Engineer: The target is a NUDIX domain-containing protein from Clostridium, possibly just one domain of it. Its sequence is: MAKRRSKEVRVLSKLRARAIIPYEECILLIHRIREEQGAKLDYYVFPGGGVEDGENEEQCVIREVYEELGIDIKVCREIYRLRNNGEVEIFFLAEYIGGEIGTGNGAEFLCKDNGVYIPTIVPINKLKDIPLIDVVRDTLVSDLYRYKRFDCIKKREL
The starting nanobody, and so the first template, is: QVQLQESGGGLVQPGGSLRLSCAASGFTFSNVFFGWFRQAPGKEREFVAASFSNGRGKNYADSVKGRFTISTDNAKNTVYLQMNSLNSGDTAVYYCAAVSLDDVGKGSRSLFAYWGQGTQVTVSS

The predicted pose of the binder on its target:
Amino acid sequence: MAKRRSKEVRVLSKLRARAIIPYEECILLIHRIREEQGAKLDYYVFPGGGVEDGENEEQCVIREVYEELGIDIKVCREIYRLRNNGEVEIFFLAEYIGGEIGTGNGAEFLCKDNGVYIPTIVPINKLKDIPLIDVVRDTLVSDLYRYKRFDCIKKREL
Amino acid sequence: QVQLQESGGGLVQPGGSLRLSCAASGFTFSNVFFGWFRQAPGKEREFVAASFSNGRGKNYADSVKGRFTISTDNAKNTVYLQMNSLNSGDTAVYYCAAVSLDDVGKGSRSLFAYWGQGTQVTVSS
Repeated sequence: MAKRRSKEVRVLSKLRARAIIPYEECILLIHRIREEQGAKLDYYVFPGGGVEDGENEEQCVIREVYEELGIDIKVCREIYRLRNNGEVEIFFLAEYIGGEIGTGNGAEFLCKDNGVYIPTIVPINKLKDIPLIDVVRDTLVSDLYRYKRFDCIKKREL
Repeated sequence: QVQLQESGGGLVQPGGSLRLSCAASGFTFSNVFFGWFRQAPGKEREFVAASFSNGRGKNYADSVKGRFTISTDNAKNTVYLQMNSLNSGDTAVYYCAAVSLDDVGKGSRSLFAYWGQGTQVTVSS
């Protein structure tokens, strides 16, 4: 179901949920290109968003991934938890189980004024070359080097 | 708490140079997008320059391209604006602004969540 989000001043969410979704030797990300007050941003995010009323963190990330990427996921487990400026952000390891990548229909995908959301498949060895939240990216790359497999990564507080 | 503090403003002759600094505290500097903005009396605030904290994604307003340079020093949690070849049209209060990559999340239209108090730049002979 597509839903337009209301115009609002950016407000820090208390709780966000994100997915780390392996796909072959890559991960699934969202490439954002937007402009605000003349400033142009070109960056990447892990799929996800703010937890809404009436859902928990796993439900949030399943909903957000469907909206943004058009796919179904199985949430495997939390692997990272980030606390920053009063906000908690949870990163779930998740498995792609169905749907066609790139068929998302969330409000941001449908809203021209919000910039673009581009579903993107990024090779793990290229993650350092893109603007993506550094602490999570660098930890993930290090953990994959150390543990060799996503399912072997130990949970971390970041 | 997130805080931004500008410094380096002042009075300068046309053709002169100034370097503005913005000291940032209260968030992880490595994932921040910084912007410089300015506001002249009676005008709306306008964009000047922006960059990620790692130096990527630099962009400038057309009116300052080739004269102004944004840079960052993550070890000092500081972003800079080098302003060369100043003219009277550059007279304004200059503001530093910032947002974490996490804060730019899905659906938000407001980009810069944190702003400094501003520093005055006056270009006059």
Every structure and every binding outcome we discuss comes from a prediction model; none of it has been measured in an assay. Round one is F29→Y, in CDR1. Summarise its binding consequence for the target.

Analyst: Enhanced binding, by the prediction, so Y29 joins the template. F29 has no lasting contact with the target, whereas Y29 lies against the target's L82, N84, I133 and V135. The edit keeps the aromatic ring and adds a hydroxyl, and that extra polarity may help the ring settle at this mixed surface.

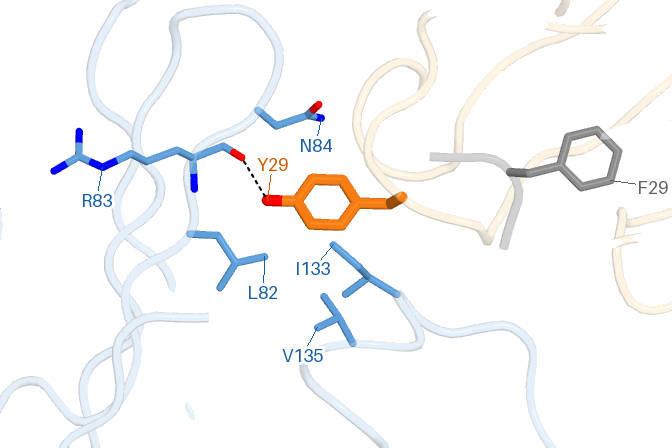
F29→Y in close-up, with the old side chain gray, the new one orange and the target's L82, R83, N84, I133 and V135 blue. Each close-up shows one of several predicted models, with close polar atoms joined by dashes; some don't hold up in repeat predictions, and the text doesn't count them.

Engineer: Next is F33→L, also in CDR1. Say we engineered it into the binder. Gain, loss, or no real change in binding?

Analyst: Loss, and a large one, is predicted. The template stays as it is. F33 rests on the target's L41, but with L33 the model can't settle on a reliable placement, so there are no new contacts to read. Leucine is greasy too, but smaller and not aromatic, so it probably covers L41 less well.

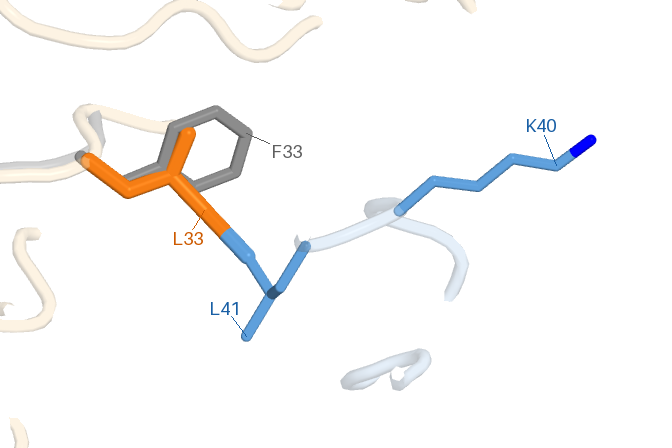
F33→L in close-up, with the target's K40 and L41.

Engineer: Back to position 29, this time with Y29→W. Would you keep the variant or drop it?

Analyst: Drop it; predicted binding suffers badly. Y29 touches the target's L82, N84, I133 and V135, and the tryptophan version again gives no trustworthy pose. Phenylalanine also lacks the hydroxyl, yet the starting design was still modelled in place, so the likelier problem is tryptophan's bulk.

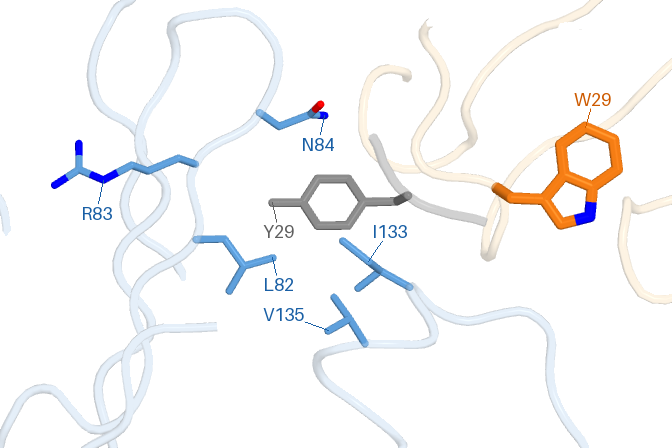
Y29→W in close-up, laid onto the earlier design's pose, with the target's L82, R83, N84, I133 and V135.

Engineer: This round combines three edits, N31→S + D103→E + K106→R, the first in CDR1 and the others in CDR3. Does the variant retain less affinity for the target than the template?

Analyst: No, it is predicted to hold more, and all three edits go into the template. N31 uses its side chain to hydrogen-bond the backbone of the target's L132, and it also touches D134. S31 bonds to D134 instead, through both its backbone and its side chain. E103 only grazes the target's N85, where D103 had no steady contact. R106 keeps what K106 had: contact with the target's R16 and E87, and a salt bridge to E87. The new bonds to D134 are the clearest change, but the edits came together, so none can be credited alone.

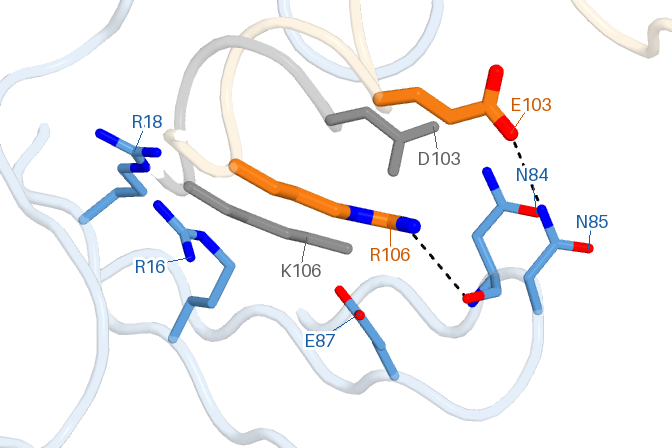
K106→R and D103→E in close-up, with the target's R16, R18, N84, N85 and E87.

Engineer: V104→L, in the middle of CDR3. What is the binding consequence?

Analyst: Unaltered binding is the prediction, and V104 stays. Valine sits against the target's L41 and Y43, and so does leucine. The backbone hydrogen bond from position 104 to the target's R34 disappears, apparently at little cost. Both side chains are hydrophobic, which probably matters more here than their exact shape.

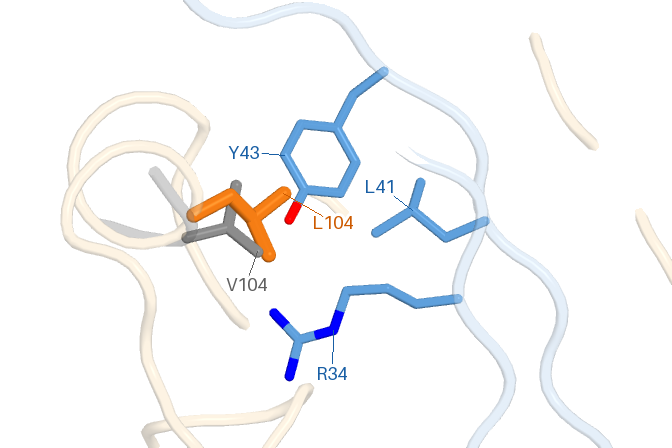
V104→L in close-up, with the target's R34, L41 and Y43.

Engineer: Say we put L101→S into CDR3. Gain, loss, or no real change?

Analyst: A large loss, as modelled, so L101 stays. L101 nestles against the target's Y43, P131 and L132, while S101 has no steady contact at all. F33 picks up the target's A39, but that doesn't make up for it. Serine is small and polar, so it likely leaves this greasy patch uncovered.

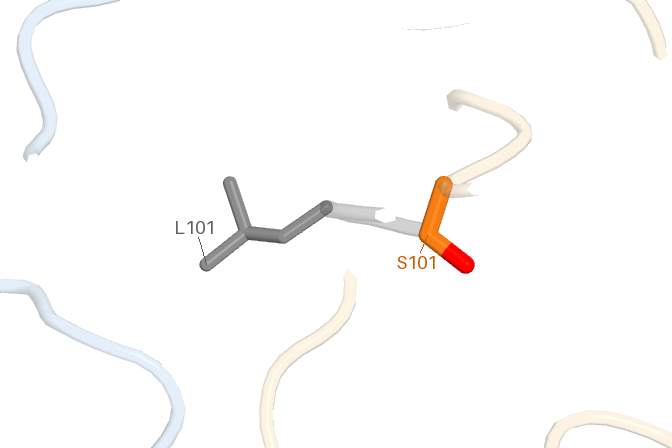
L101→S in close-up, with the old binder laid onto the new pose and no target residue near enough to be drawn.

Engineer: Now R109→F, further along CDR3. Keep the variant or drop it?

Analyst: Either way; predicted binding doesn't shift, and the template keeps R109. Arginine forms a salt bridge with the target's D113. Phenylalanine gives that up and leans on the target's C111 instead. The backbone hydrogen bond from position 109 to the target's R34 survives the swap, which suggests that the side chain counts for little here.

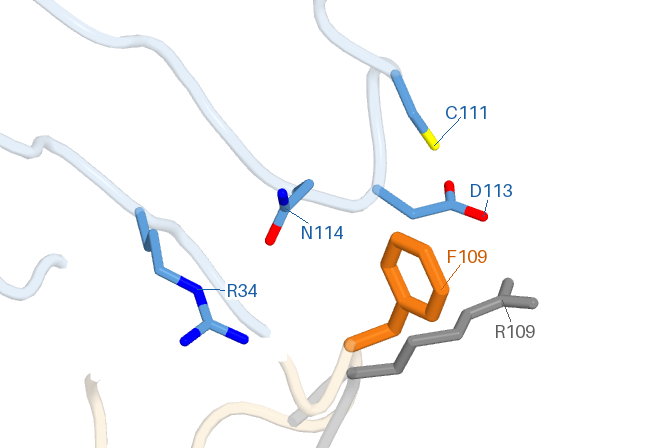
R109→F in close-up, with the target's R34, C111, D113 and N114.

Engineer: L101→N returns to an earlier position. Does this variant retain less affinity than the template?

Analyst: Yes, it is expected to retain far less, and L101 remains. The leucine's contacts with the target's Y43, P131 and L132 go, leaving N101 with only a glancing touch on D134. Nearby, F52 loses the target's L41 and D102 loses I133. Asparagine is closer to leucine in size than serine is, so polarity looks like the shared fault.

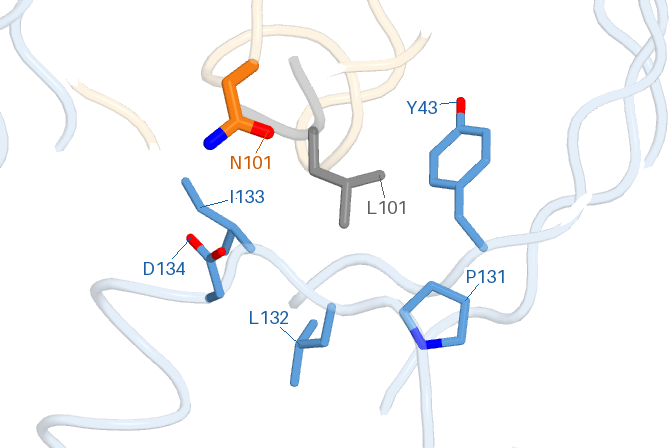
L101→N in close-up, with the target's Y43, P131, L132, I133 and D134.

Engineer: R109→H, then. Summarise the consequence.

Analyst: Unaltered binding, according to the model; the template is unchanged. Histidine loses the salt bridge to the target's D113 but keeps the backbone hydrogen bond to R34. That matches the phenylalanine result, and again the side chain's charge seems to matter little.

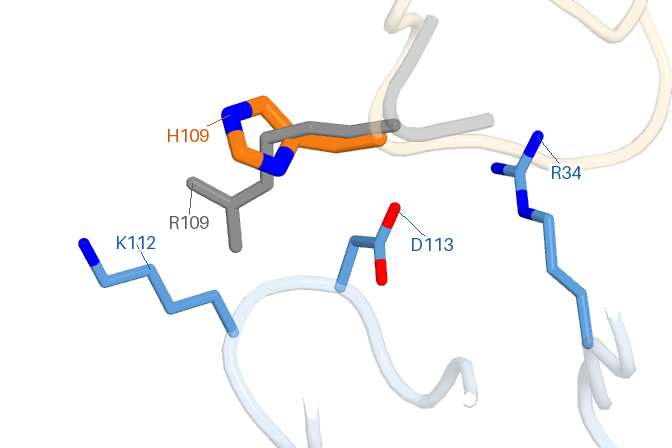
R109→H in close-up, with the target's R34, K112 and D113.

Engineer: Say we engineered S31→H into CDR1. Gain, loss, or no real change?

Analyst: Loss, by the prediction, so S31 stays. Both residues make a backbone hydrogen bond to the target's D134. Serine's side chain adds a second bond to D134, while the histidine ring merely rests against that residue. Histidine is much bulkier, and it probably fits less neatly in this spot.

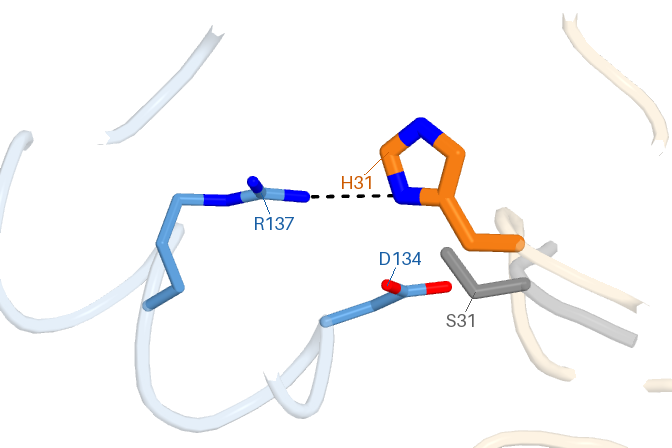
S31→H in close-up, with the target's D134 and R137.

Engineer: G105→S, in CDR3. Would you keep it or drop it?

Analyst: Keep it; predicted binding improves, and S105 enters the template. The backbone hydrogen bond from position 105 moves from the target's R16 to its R18, and L101 now also reaches I133. No contact is seen for the new hydroxyl itself. Serine is less flexible than glycine, which may steady the loop, but the contacts don't settle the matter.

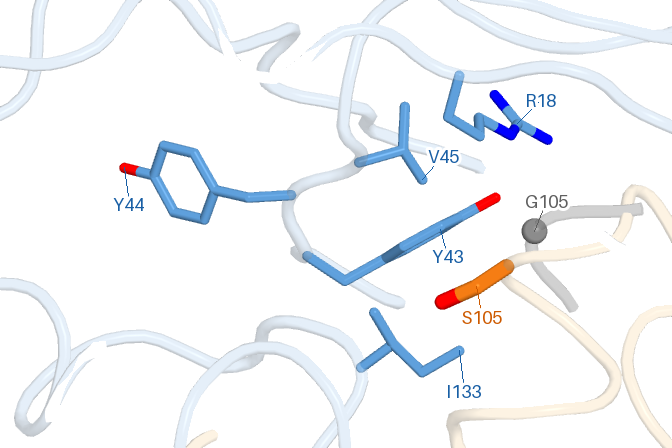
G105→S in close-up, with the target's R18, Y43, Y44, V45 and I133.

Engineer: Another combination: S31→R + R106→K + S110→Y, one edit in CDR1 and two in CDR3. Does it retain less affinity than the template?

Analyst: Yes, far less is predicted, and none of the three is kept. R31 holds the backbone bond to the target's D134 and adds a salt bridge to it, but it also sits near the positive R137. K106 keeps the salt bridge to E87 and the backbone bond to R16, though its charge now lies close to R16's. Y110 skims the target's R34 and E36 just as S110 did. Crowding between positive charges may contribute, but the round can't say which edit does the harm.

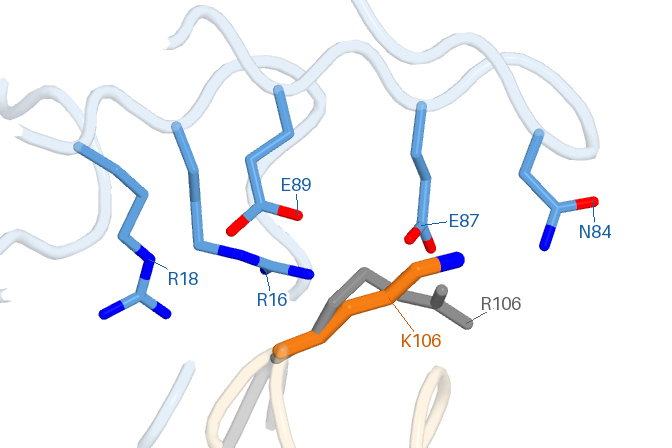
R106→K in close-up, with the target's R16, R18, N84, E87 and E89.

Engineer: Three more together: Y29→I + V104→P + L111→Q. What is the binding consequence?

Analyst: Strongly reduced binding, as computed, and the template stands. The binder is also modelled in a different pose. In the template, Y29 touches the target's D134 and V135 and hydrogen-bonds D138; I29 touches only L82. V104 lies on L41 and Y43, while P104 has just a backbone bond to G50. L111 covers R34, E36 and L41 and has a backbone bond to E36; Q111 keeps only contact with E36. Several hydrophobic and aromatic contacts vanish at once, so the blame can't be divided.

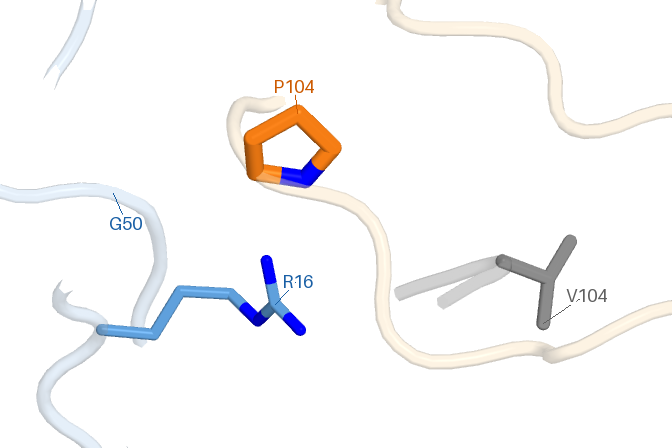
V104→P in close-up, with the old binder laid onto the new pose and the target's R16 and G50.

Engineer: Say we engineered S108→E into CDR3. Gain, loss, or no real change?

Analyst: No real change is predicted, and S108 stays. Serine's backbone hydrogen bond to the target's R34 is exchanged for a salt bridge between E108 and R16. Opposite charges suit each other, but the gain probably just offsets the lost bond.

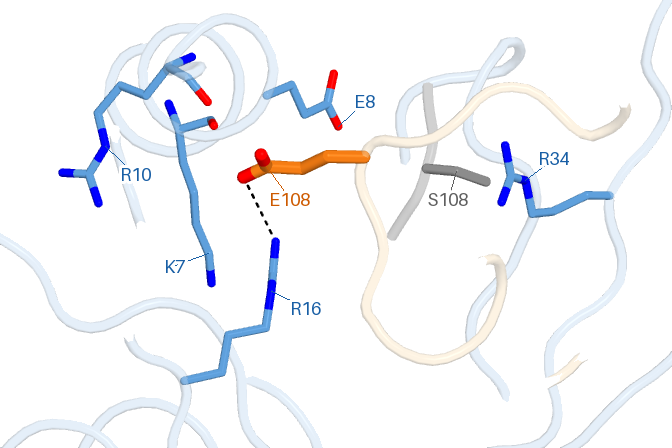
S108→E in close-up, with the target's K7, E8, R10, R16 and R34.

Engineer: R109→K. Keep the variant or drop it?

Analyst: Either way; binding isn't expected to shift, and R109 stays. The backbone hydrogen bond to the target's R34 is the listed contact before and after. Lysine also preserves the positive charge, so little has changed.

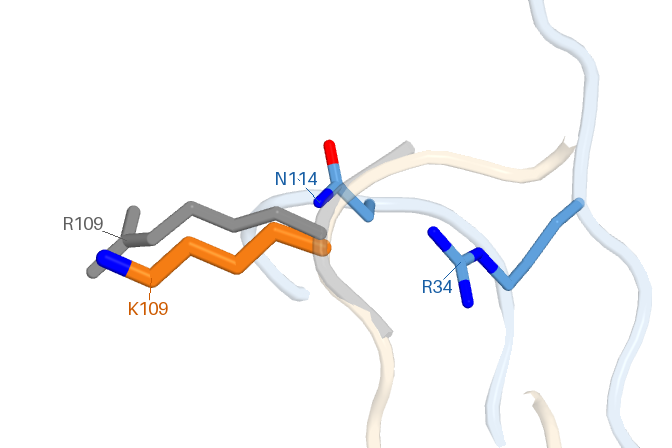
R109→K in close-up, with the target's R34 and N114.

Engineer: S105→W, at the position that was glycine at the start. Does it retain less affinity than the template?

Analyst: Yes, much less by the prediction, so S105 stays. Serine's backbone hydrogen bond to the target's R18 is lost, and W105 finds no steady contact in exchange. The large ring is probably too big for this tight spot.

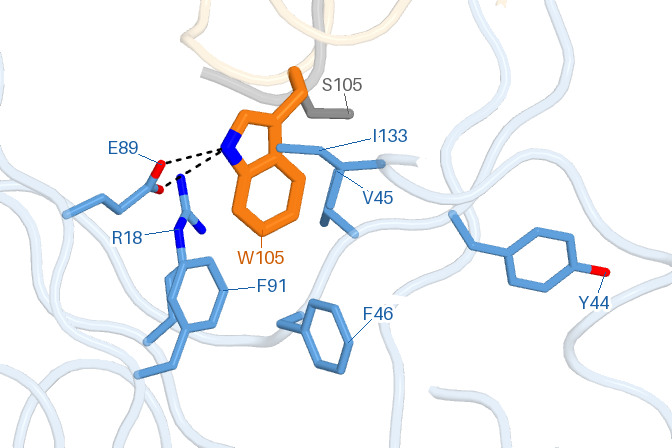
S105→W in close-up, with the target's R18, Y44, V45, F46, E89, F91 and I133.

Engineer: And L111→I, late in CDR3?

Analyst: Unaltered binding is predicted, and L111 stays. Isoleucine keeps the contacts with the target's R34, E36 and L41, keeps the backbone bond to E36, and adds E35. The two side chains are equally greasy and alike in size, so one likely stands in for the other.

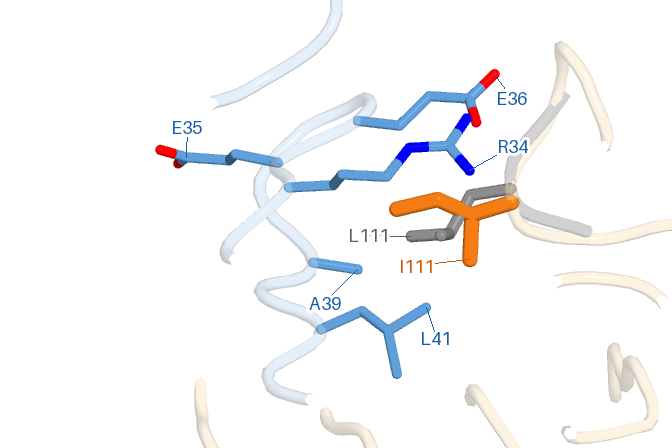
L111→I in close-up, with the target's R34, E35, E36, A39 and L41.

Engineer: So which design is best overall, and what does it teach?

Analyst: The best is the template as it stood after G105→S, carrying Y29, S31, E103, S105 and R106. It is predicted to bind far better than the start, with a confidently modelled interface. Its sequence is: QVQLQESGGGLVQPGGSLRLSCAASGFTYSSVFFGWFRQAPGKEREFVAASFSNGRGKNYADSVKGRFTISTDNAKNTVYLQMNSLNSGDTAVYYCAAVSLDEVSRGSRSLFAYWGQGTQVTVSS

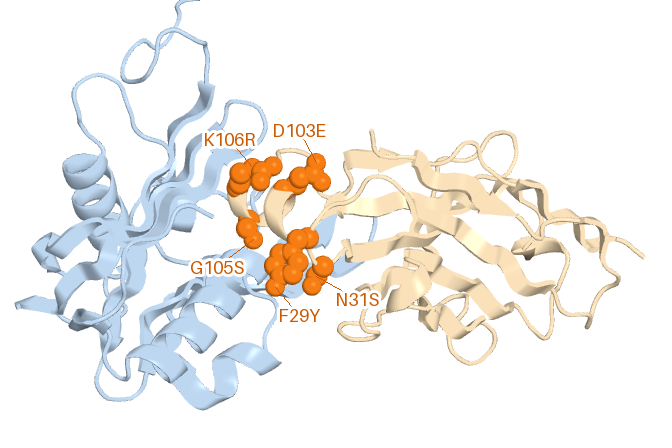
The whole final complex, with the target pale blue, the binder pale orange and the side chains that differ from the start shown as orange spheres.

Engineer: What does this target want from a binder?

Analyst: The predictions favor a greasy centre with polar contacts around it. Position 101 should be hydrophobic, because leucine covers the target's Y43, P131, L132 and I133, and both polar replacements fail. Position 33 favors phenylalanine over leucine against L41. At 104, valine and leucine serve equally well, as do leucine and isoleucine at 111; proline and glutamine there were tried only within a losing combination.

Position 29 favors tyrosine, with phenylalanine weaker and tryptophan far worse. Position 31 suits a small residue that can hydrogen-bond D134: histidine is worse, and arginine is doubtful, having failed only in company. Position 105 favors serine over glycine and has no room for tryptophan. A positive residue at 106 can pair with the target's E87, but whether arginine beats lysine was never isolated. Positions 108 and 109 tolerate change.

Avoid polar side chains at 101, oversized ones at 29 and 105, and, more tentatively, extra positive charge near R16 and R137.